Researcher: The target is the TRAM domain of tRNA-2-methylthio-N(6)-dimethylallyladenosine synthase from Cupriavidus taiwanensis, and the binder is a nanobody.

Target sequence: QGMVGTVQRILVEGPARKDPTELHGRTENNRVVNFALPGVPQAGRDRLVGQLVDVSITQAFPHSLRGEIVV

Starting nanobody, numbered sequentially rather than by an antibody scheme: QWQLVESGGGLVQAGGSLRLSCTASGFTVSSYNNAWYRQTAGNEREWVAFIYAIGLPIYAKSVKGRFTISRDNAKNTVYLQMNSLKPEDTAVYYCATEESNLELDTSILYWGQGTPVTVSS

Computed backbone of the complex, before any changes:
């Protein structure tokens, strides 16, 4: 809850479970983050797996966070 | 005609820094994905850093935290800032332009000629 409005560094793991147009990853403290990538074509996203990216957190849920990639 | 021309390579002591430049002609770098690769003696080219057309950079594990890819759109140039250089970073460095809408491993449109970097201990 306190993470909304922050930028979190996350390790990208793969497509988000409920929306394959998004990705998911985890913070250092192992919180799941689902995030949108406006402007990154779907075909080019597999190179992101295993990368650390910054995500601006827009929503918090009991078991996950949601955000958008920061460029 | 479309070209990529690298510059900025040379000899540097371990712990030092270099900035590589890749200037494009015939197309706009920010319309494409751009990457740096390197090739060490006896090995295939390996990916080093990549920047999506929207400006999102990603890095190989071996260089993360030490190298930074960036662009100067006014100069139509992609950079690789290499800090904290190690002897194992010795390689010929190539810039590449990749199609933004294609699969990563089949998407390279153009290669530069390469710029050699030697890091001495």
């Amino acid at each position: 809850q306190g993470m909304v409005g922050t930028v979190q560094r996350i390790l990208v793991e793969g497509p988000a479970r409920k929306d394959p147009t998004e990705l998911h990853g985890r913070t250092e403290n192992n919180r799941v983050v689902n995030f949108a990538l406006p402007g990154v074509p779907q075909a080019g996203r597999d190179r992101l797996v295993g990368q650390l990216v910054d995500v601006s957190i827009t929503q918090a849920f009991p078991h996950s966070l949601r955000g958008e990639i920061v460029v | 005609q479309w070209q990529l021309v690298e510059s900025g390579g040379g000899l540097v002591q371990a712990g030092g820094s270099l900035r590589l430049s890749c200037t494009a002609s015939g197309f706009t770098v920010s319309s494409y994905n751009n990457a740096w690769y390197r090739q060490t003696a006896g090995n295939e080219r390996e990916w080093v850093a990549f920047i999506y057309a929207i400006g999102l950079p990603i890095y190989a594990k071996s260089v993360k935290g030490r190298f930074t890819i960036s662009r100067d759109n006014a100069k139509n140039t992609v950079y690789l800032q290499m800090n904290s250089l190690k002897p194992e970073d010795t390689a010929v460095y190539y810039c590449a332009t990749e199609e933004s809408n294609l699969e990563l491993d089949t998407s390279i449109l153009y290669w530069g000629q390469g710029t050699p970097v030697t890091v001495s201990s």

What is the site like?

Modeller: It spans a largely nonpolar loop from Leu37 to Pro41, a helix carrying Arg45, Arg47 and Leu48, and neighbouring strands. Every structure and outcome here is an in silico prediction, with binding judged from a model's assessment of the interface rather than measured. The starting nanobody, our current lead, has no reliable placement on the target, so its contacts are unknown.

Researcher: The first trial is L56I+L104D, in the binder's CDR2 and CDR3 loops respectively. What happens?

Modeller: Reshaping one leucine and making the other acidic is predicted to diminish binding. The placement stays uncertain, so no contacts explain why.

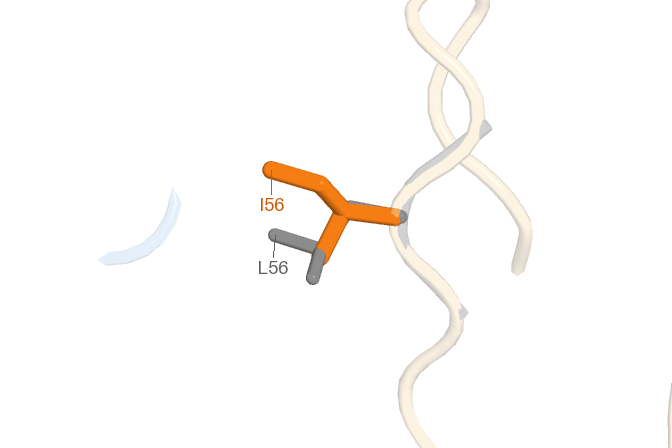
L56I is overlaid with the old side chain gray and the new orange; target residues, blue in close-ups, are too distant to appear. Each close-up shows one of several predicted models, with close polar atoms joined by dashes; the text follows the consensus of the predictions, so the two can differ.

Researcher: What about Y52N, a small amide replacing a CDR2 aromatic ring?

Modeller: It is predicted to be deleterious, again without a dependable structure to interpret.

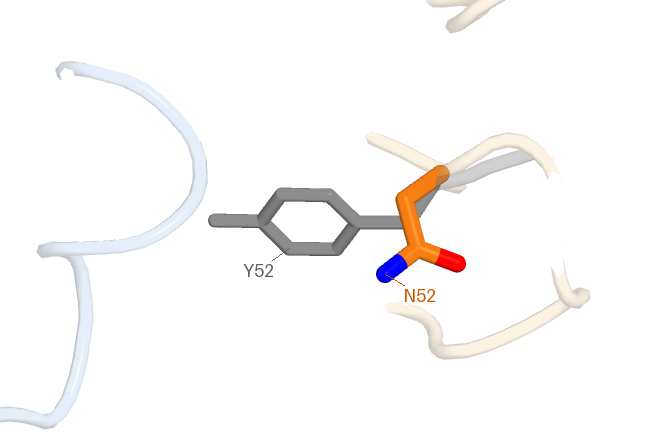
Y52N is overlaid, with no target residue nearby.

Researcher: And Y52P+N101S, putting proline there and serine in CDR3?

Modeller: The pair is predicted to diminish binding. Proline restricts the backbone, but the docking is unresolved and neither mutation can be singled out.

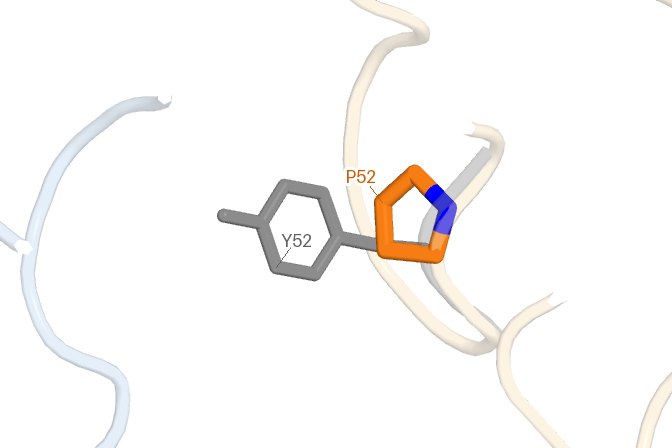
Y52P appears in overlay, without target neighbours.

Researcher: Does L104E, adding negative charge to CDR3, change anything?

Modeller: It is predicted to be deleterious, and the nanobody's position remains undefined.

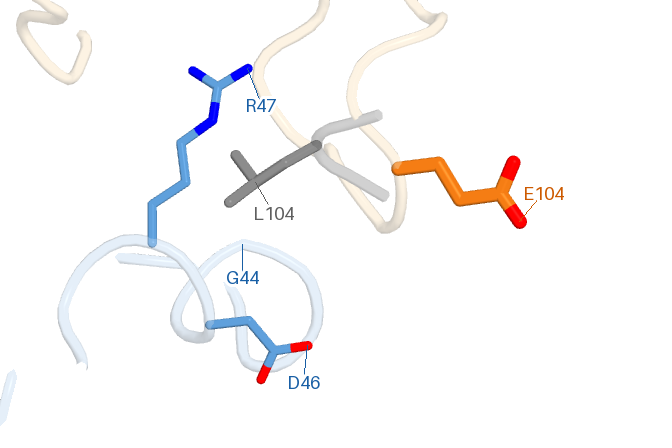
L104E is shown with target Gly44, Asp46 and Arg47.

Researcher: G55W+E103M adds bulk to CDR2 and removes a CDR3 charge. How does it fare?

Modeller: These mutations are predicted to diminish binding. The extra hydrophobic surface yields no settled complex.

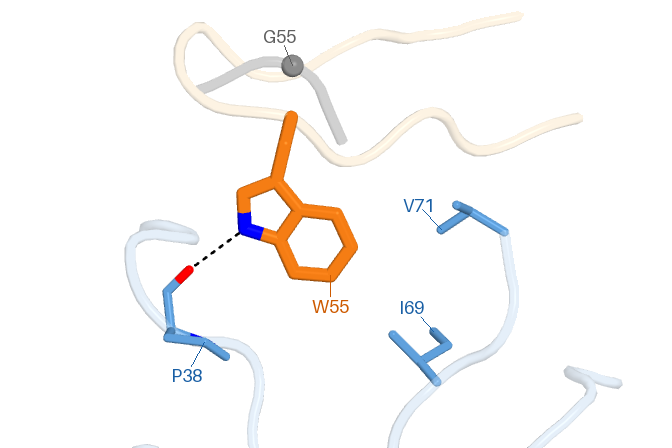
G55W is overlaid near target Pro38, Ile69 and Val71.

Researcher: What of Y52Q+Y59S, exchanging two CDR2 tyrosines for smaller polar residues?

Modeller: That is predicted to be deleterious, with no trustworthy contacts to suggest a cause.

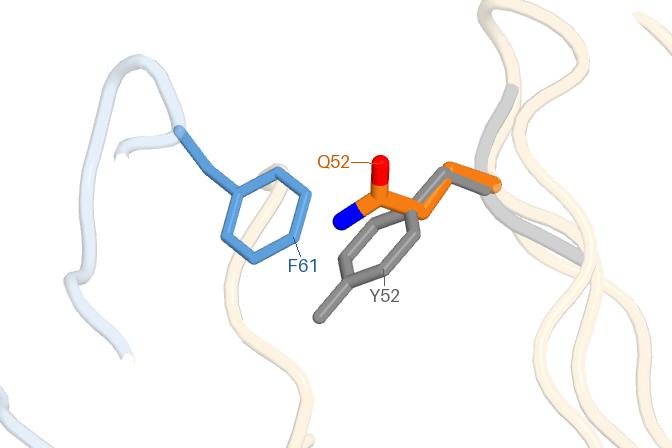
Y52Q is overlaid near target Phe61.

Researcher: And N101D, turning a CDR3 amide into an acid?

Modeller: Although similar in shape, aspartate is predicted to diminish binding. Where it would sit is unclear.

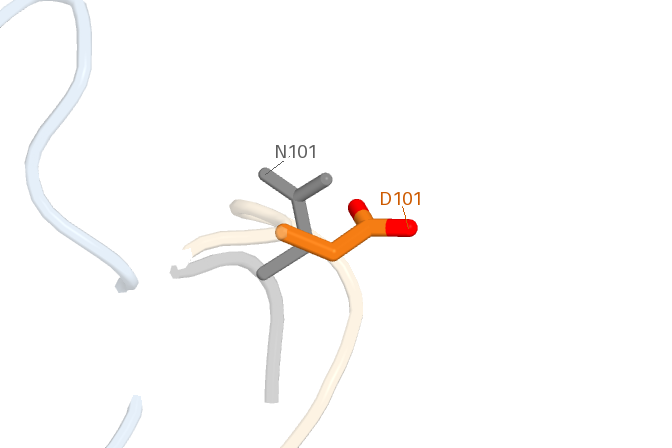
N101D is overlaid, with no target residue in range.

Researcher: How about L56A+I58P, replacing two large aliphatic residues in CDR2?

Modeller: Together they are predicted to be deleterious, and the binding mode is still unresolved.

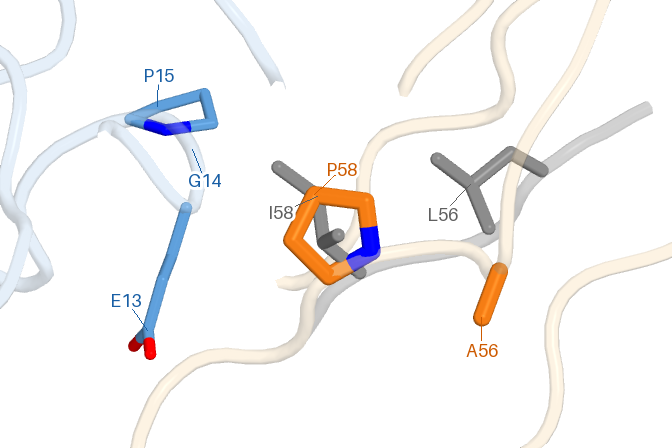
L56A+I58P is overlaid near target Glu13, Gly14 and Pro15.

Researcher: G55M+L104Q gives CDR2 a methionine and makes CDR3 more polar. What follows?

Modeller: It is predicted to diminish binding, with no clear docking. Every polar replacement of binder Leu104 has fared worse, though only L104E isolates that position.

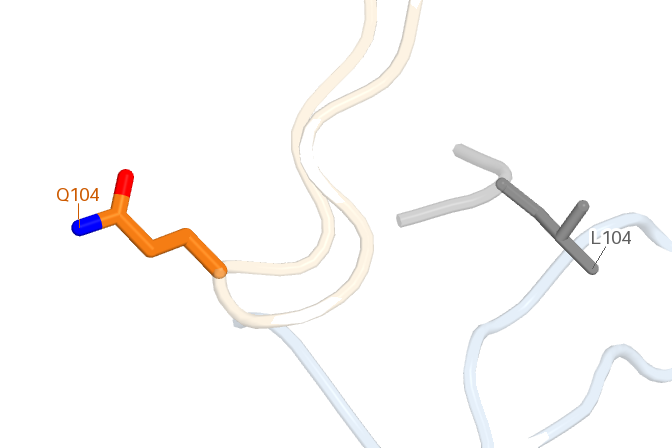
L104Q appears in overlay, without nearby target residues.

Researcher: What about L109F, making a CDR3 leucine aromatic?

Modeller: It is predicted to boost binding greatly and becomes the current lead. The nanobody now has a defined placement, in which Phe109 only grazes target Arg47. So slight a contact hardly explains the gain; perhaps the ring helps organise CDR3.

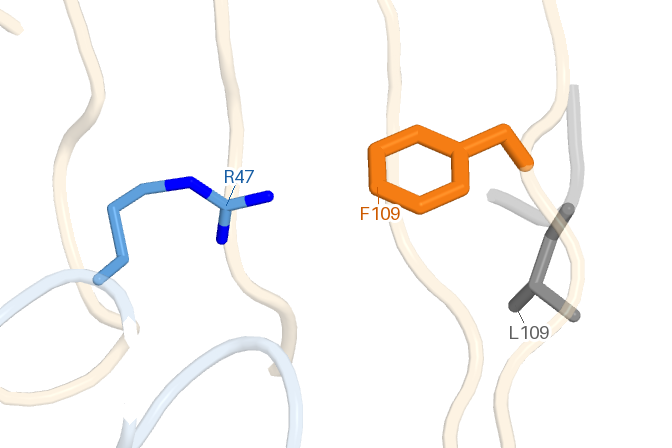
L109F is overlaid beside target Arg47.

Researcher: On that lead, binder Tyr52 rests against target Leu37, Val40, Gly44 and Leu48 and hydrogen-bonds to the Gly44 backbone, while Tyr59 brushes target Gln51. What does Y52H+Y59V do?

Modeller: It is predicted to be strongly deleterious, and the defined placement is lost. Histidine may be too small and polar to cover that nonpolar patch, although Y59V could contribute.

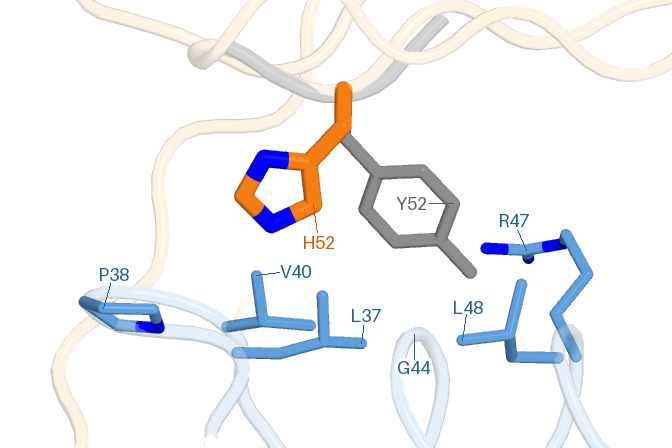
Y52H is overlaid on the earlier pose near target Leu37, Val40, Gly44 and Leu48.

Researcher: Binder Pro57 in CDR2 has no consistent target contact, and Ser100 in CDR3 lies against target Pro41. What about P57L+S100P?

Modeller: This pair is predicted to be highly beneficial and joins L109F in the current lead. Leu57 also lacks a steady partner, and Pro100 keeps the Pro41 contact. Elsewhere, binder Glu98 gains a salt bridge to target Arg47, while Tyr52 parts from target Leu37. Proline may stiffen CDR3 in a shape that suits the salt bridge, but neither mutation is tested alone.

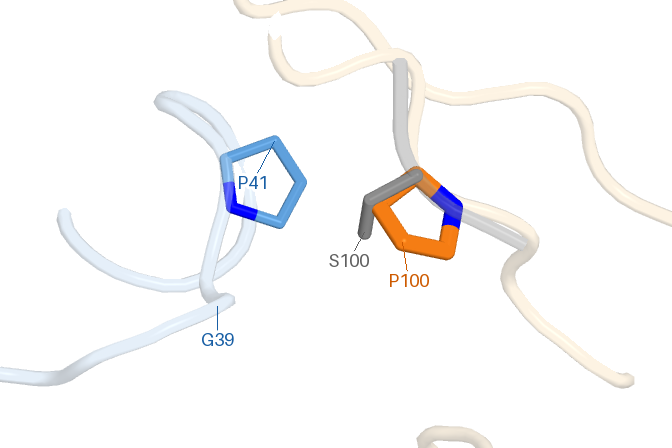
S100P is shown with target Gly39 and Pro41.

Researcher: In CDR2, Ile54 skims target Leu37, Pro38, Ile69 and Val71, and Gly55 just reaches Val71. How does I54T+G55L fare?

Modeller: It is predicted to diminish binding sharply. Both new residues merely brush Val71, and binder Tyr52 loses its packing against target Gly44. Threonine may suit this hydrophobic edge poorly, or the loop may need glycine's flexibility.

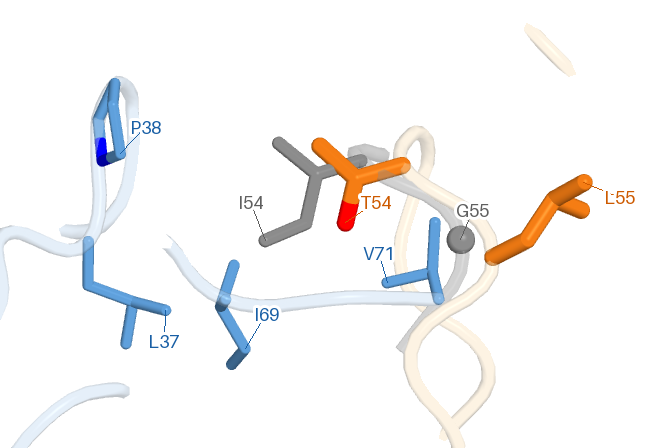
I54T+G55L is shown with target Leu37, Pro38, Ile69 and Val71.

Researcher: The current lead's Tyr52 contacts target Val40 and Gly44, keeping its hydrogen bond. What does Y52Q do alone?

Modeller: Glutamine is predicted to be severely deleterious, leaving no reliable docking. It can form hydrogen bonds but lacks a broad ring, which suggests that aromatic packing matters here.

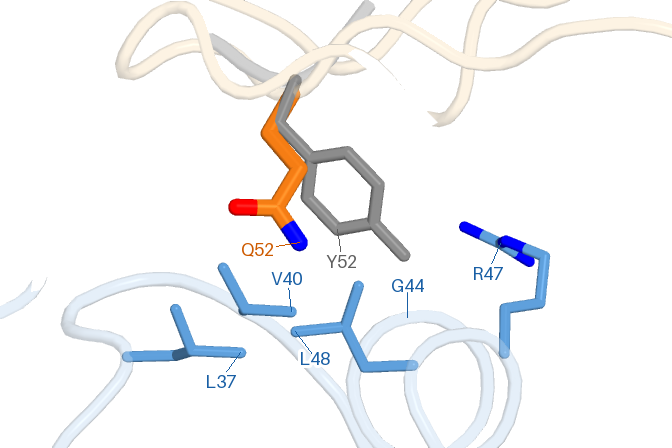
Y52Q is overlaid on the earlier pose near target Val40, Gly44, Arg47 and Leu48.

Researcher: Y52F+T106V removes hydroxyls from that tyrosine and from CDR3's Thr106, which lightly touches target Pro41. What is the result?

Modeller: The pair is predicted to diminish binding, though less than Y52Q. Phe52 sits against target Val40 and Leu48 without the Gly44 hydrogen bond, and Val106 still only grazes Pro41. Binder Tyr37 gains a hydrogen bond to target Arg47. The ring probably preserves part of tyrosine's role, but the cost could come from either mutation.

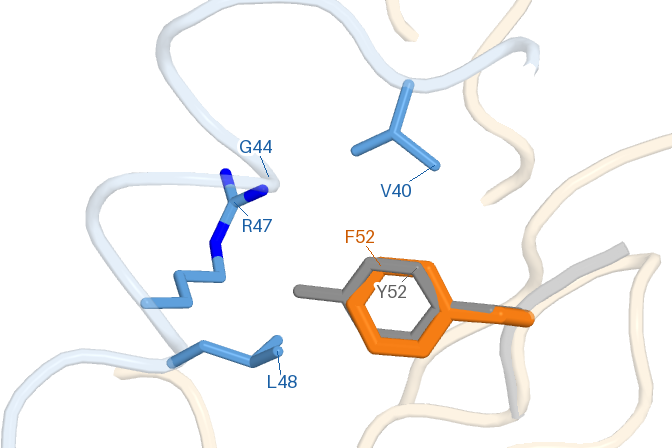
Y52F is shown with target Val40, Gly44, Arg47 and Leu48.

Researcher: Leu102 in CDR3 covers target Gly39 and Pro41. What about L102E?

Modeller: It is predicted to be neutral, so the current lead keeps leucine. Glu102 makes only faint contact with Gly39. Binder Tyr52 loses its packing and hydrogen bond with target Gly44, and binder Ile58 leaves target Gln51. In exchange, binder Asn33 hydrogen-bonds to the target's Gly39 backbone, Tyr37 bonds to target Arg47, and Glu98 settles against target Pro41. These gains plausibly offset the losses.

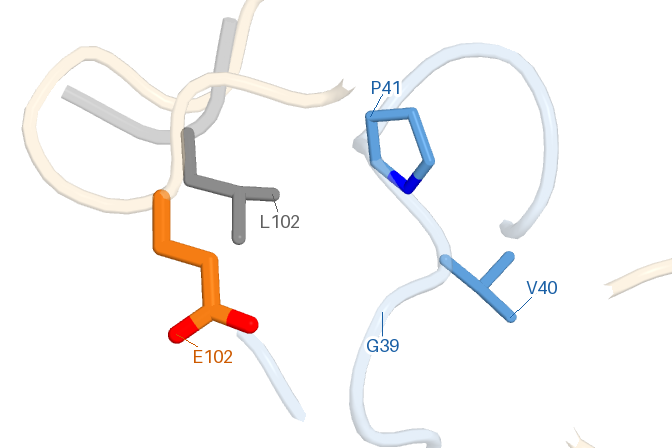
L102E is shown with target Gly39, Val40 and Pro41.

Researcher: Binder Ile54 has its light hydrophobic contacts, and Leu56 leans on target Leu48 and Ile69. What does I54F+L56W do?

Modeller: It is predicted to diminish binding greatly. Phe54 meets target Leu37, Val40, Ile69 and Val71. Trp56 reaches target Phe35, Leu37, Leu48, Val53 and Ile69 and hydrogen-bonds to the Val70 backbone. These broader contacts do not explain the loss, though fitting both large rings might strain the interface.

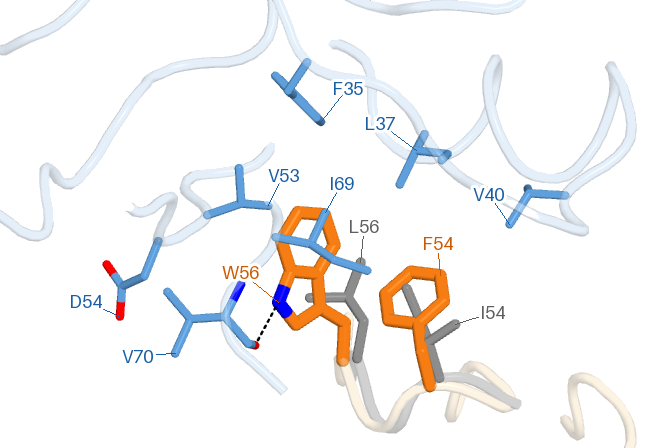
I54F+L56W is shown with target residues including Phe35, Leu37, Val53, Ile69 and Val70.

Researcher: Which design is best overall?

Modeller: The one carrying P57L+S100P+L109F, which is predicted to bind far better than the start, with a confidently modelled interface.

Final sequence: QWQLVESGGGLVQAGGSLRLSCTASGFTVSSYNNAWYRQTAGNEREWVAFIYAIGLLIYAKSVKGRFTISRDNAKNTVYLQMNSLKPEDTAVYYCATEEPNLELDTSIFYWGQGTPVTVSS

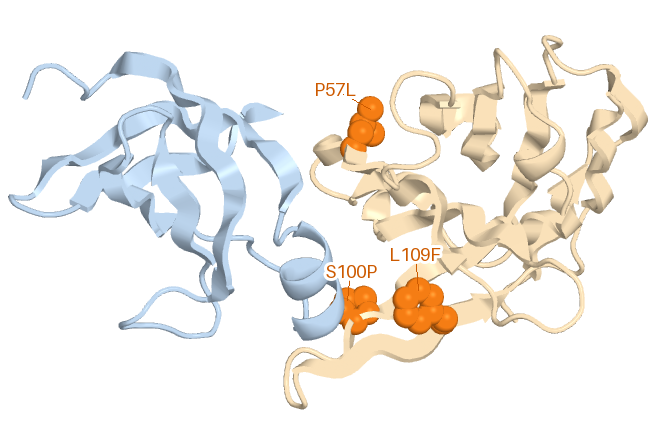
The final complex shows the target in pale blue, the binder in pale orange and the P57L+S100P+L109F side chains as orange spheres.

Researcher: What does this target want from a binder?

Modeller: In CDR2, the predictions favor tyrosine at 52, lying against target Val40 and Gly44 and bonding to the latter's backbone. Beside it, aliphatic Leu56 and Ile58 cover target Leu48. Target Arg47 is met by the binder's aromatic Trp47 and Phe50 and acidic Glu98, while binder Asp105 pairs with target Arg45 and bonds to the Gln42 backbone. Those four binder positions are never mutated, so their roles rest on modelled contacts alone.

In CDR3, the predictions favor phenylalanine at 109 despite its slight contact, and Pro100 against target Pro41, introduced together with CDR2's Leu57. Position 102 accepts leucine or glutamate. They disfavor replacing binder Tyr52, combining Thr54 with Leu55, or placing large aromatics at both 54 and 56, even though those rings touch more of the target.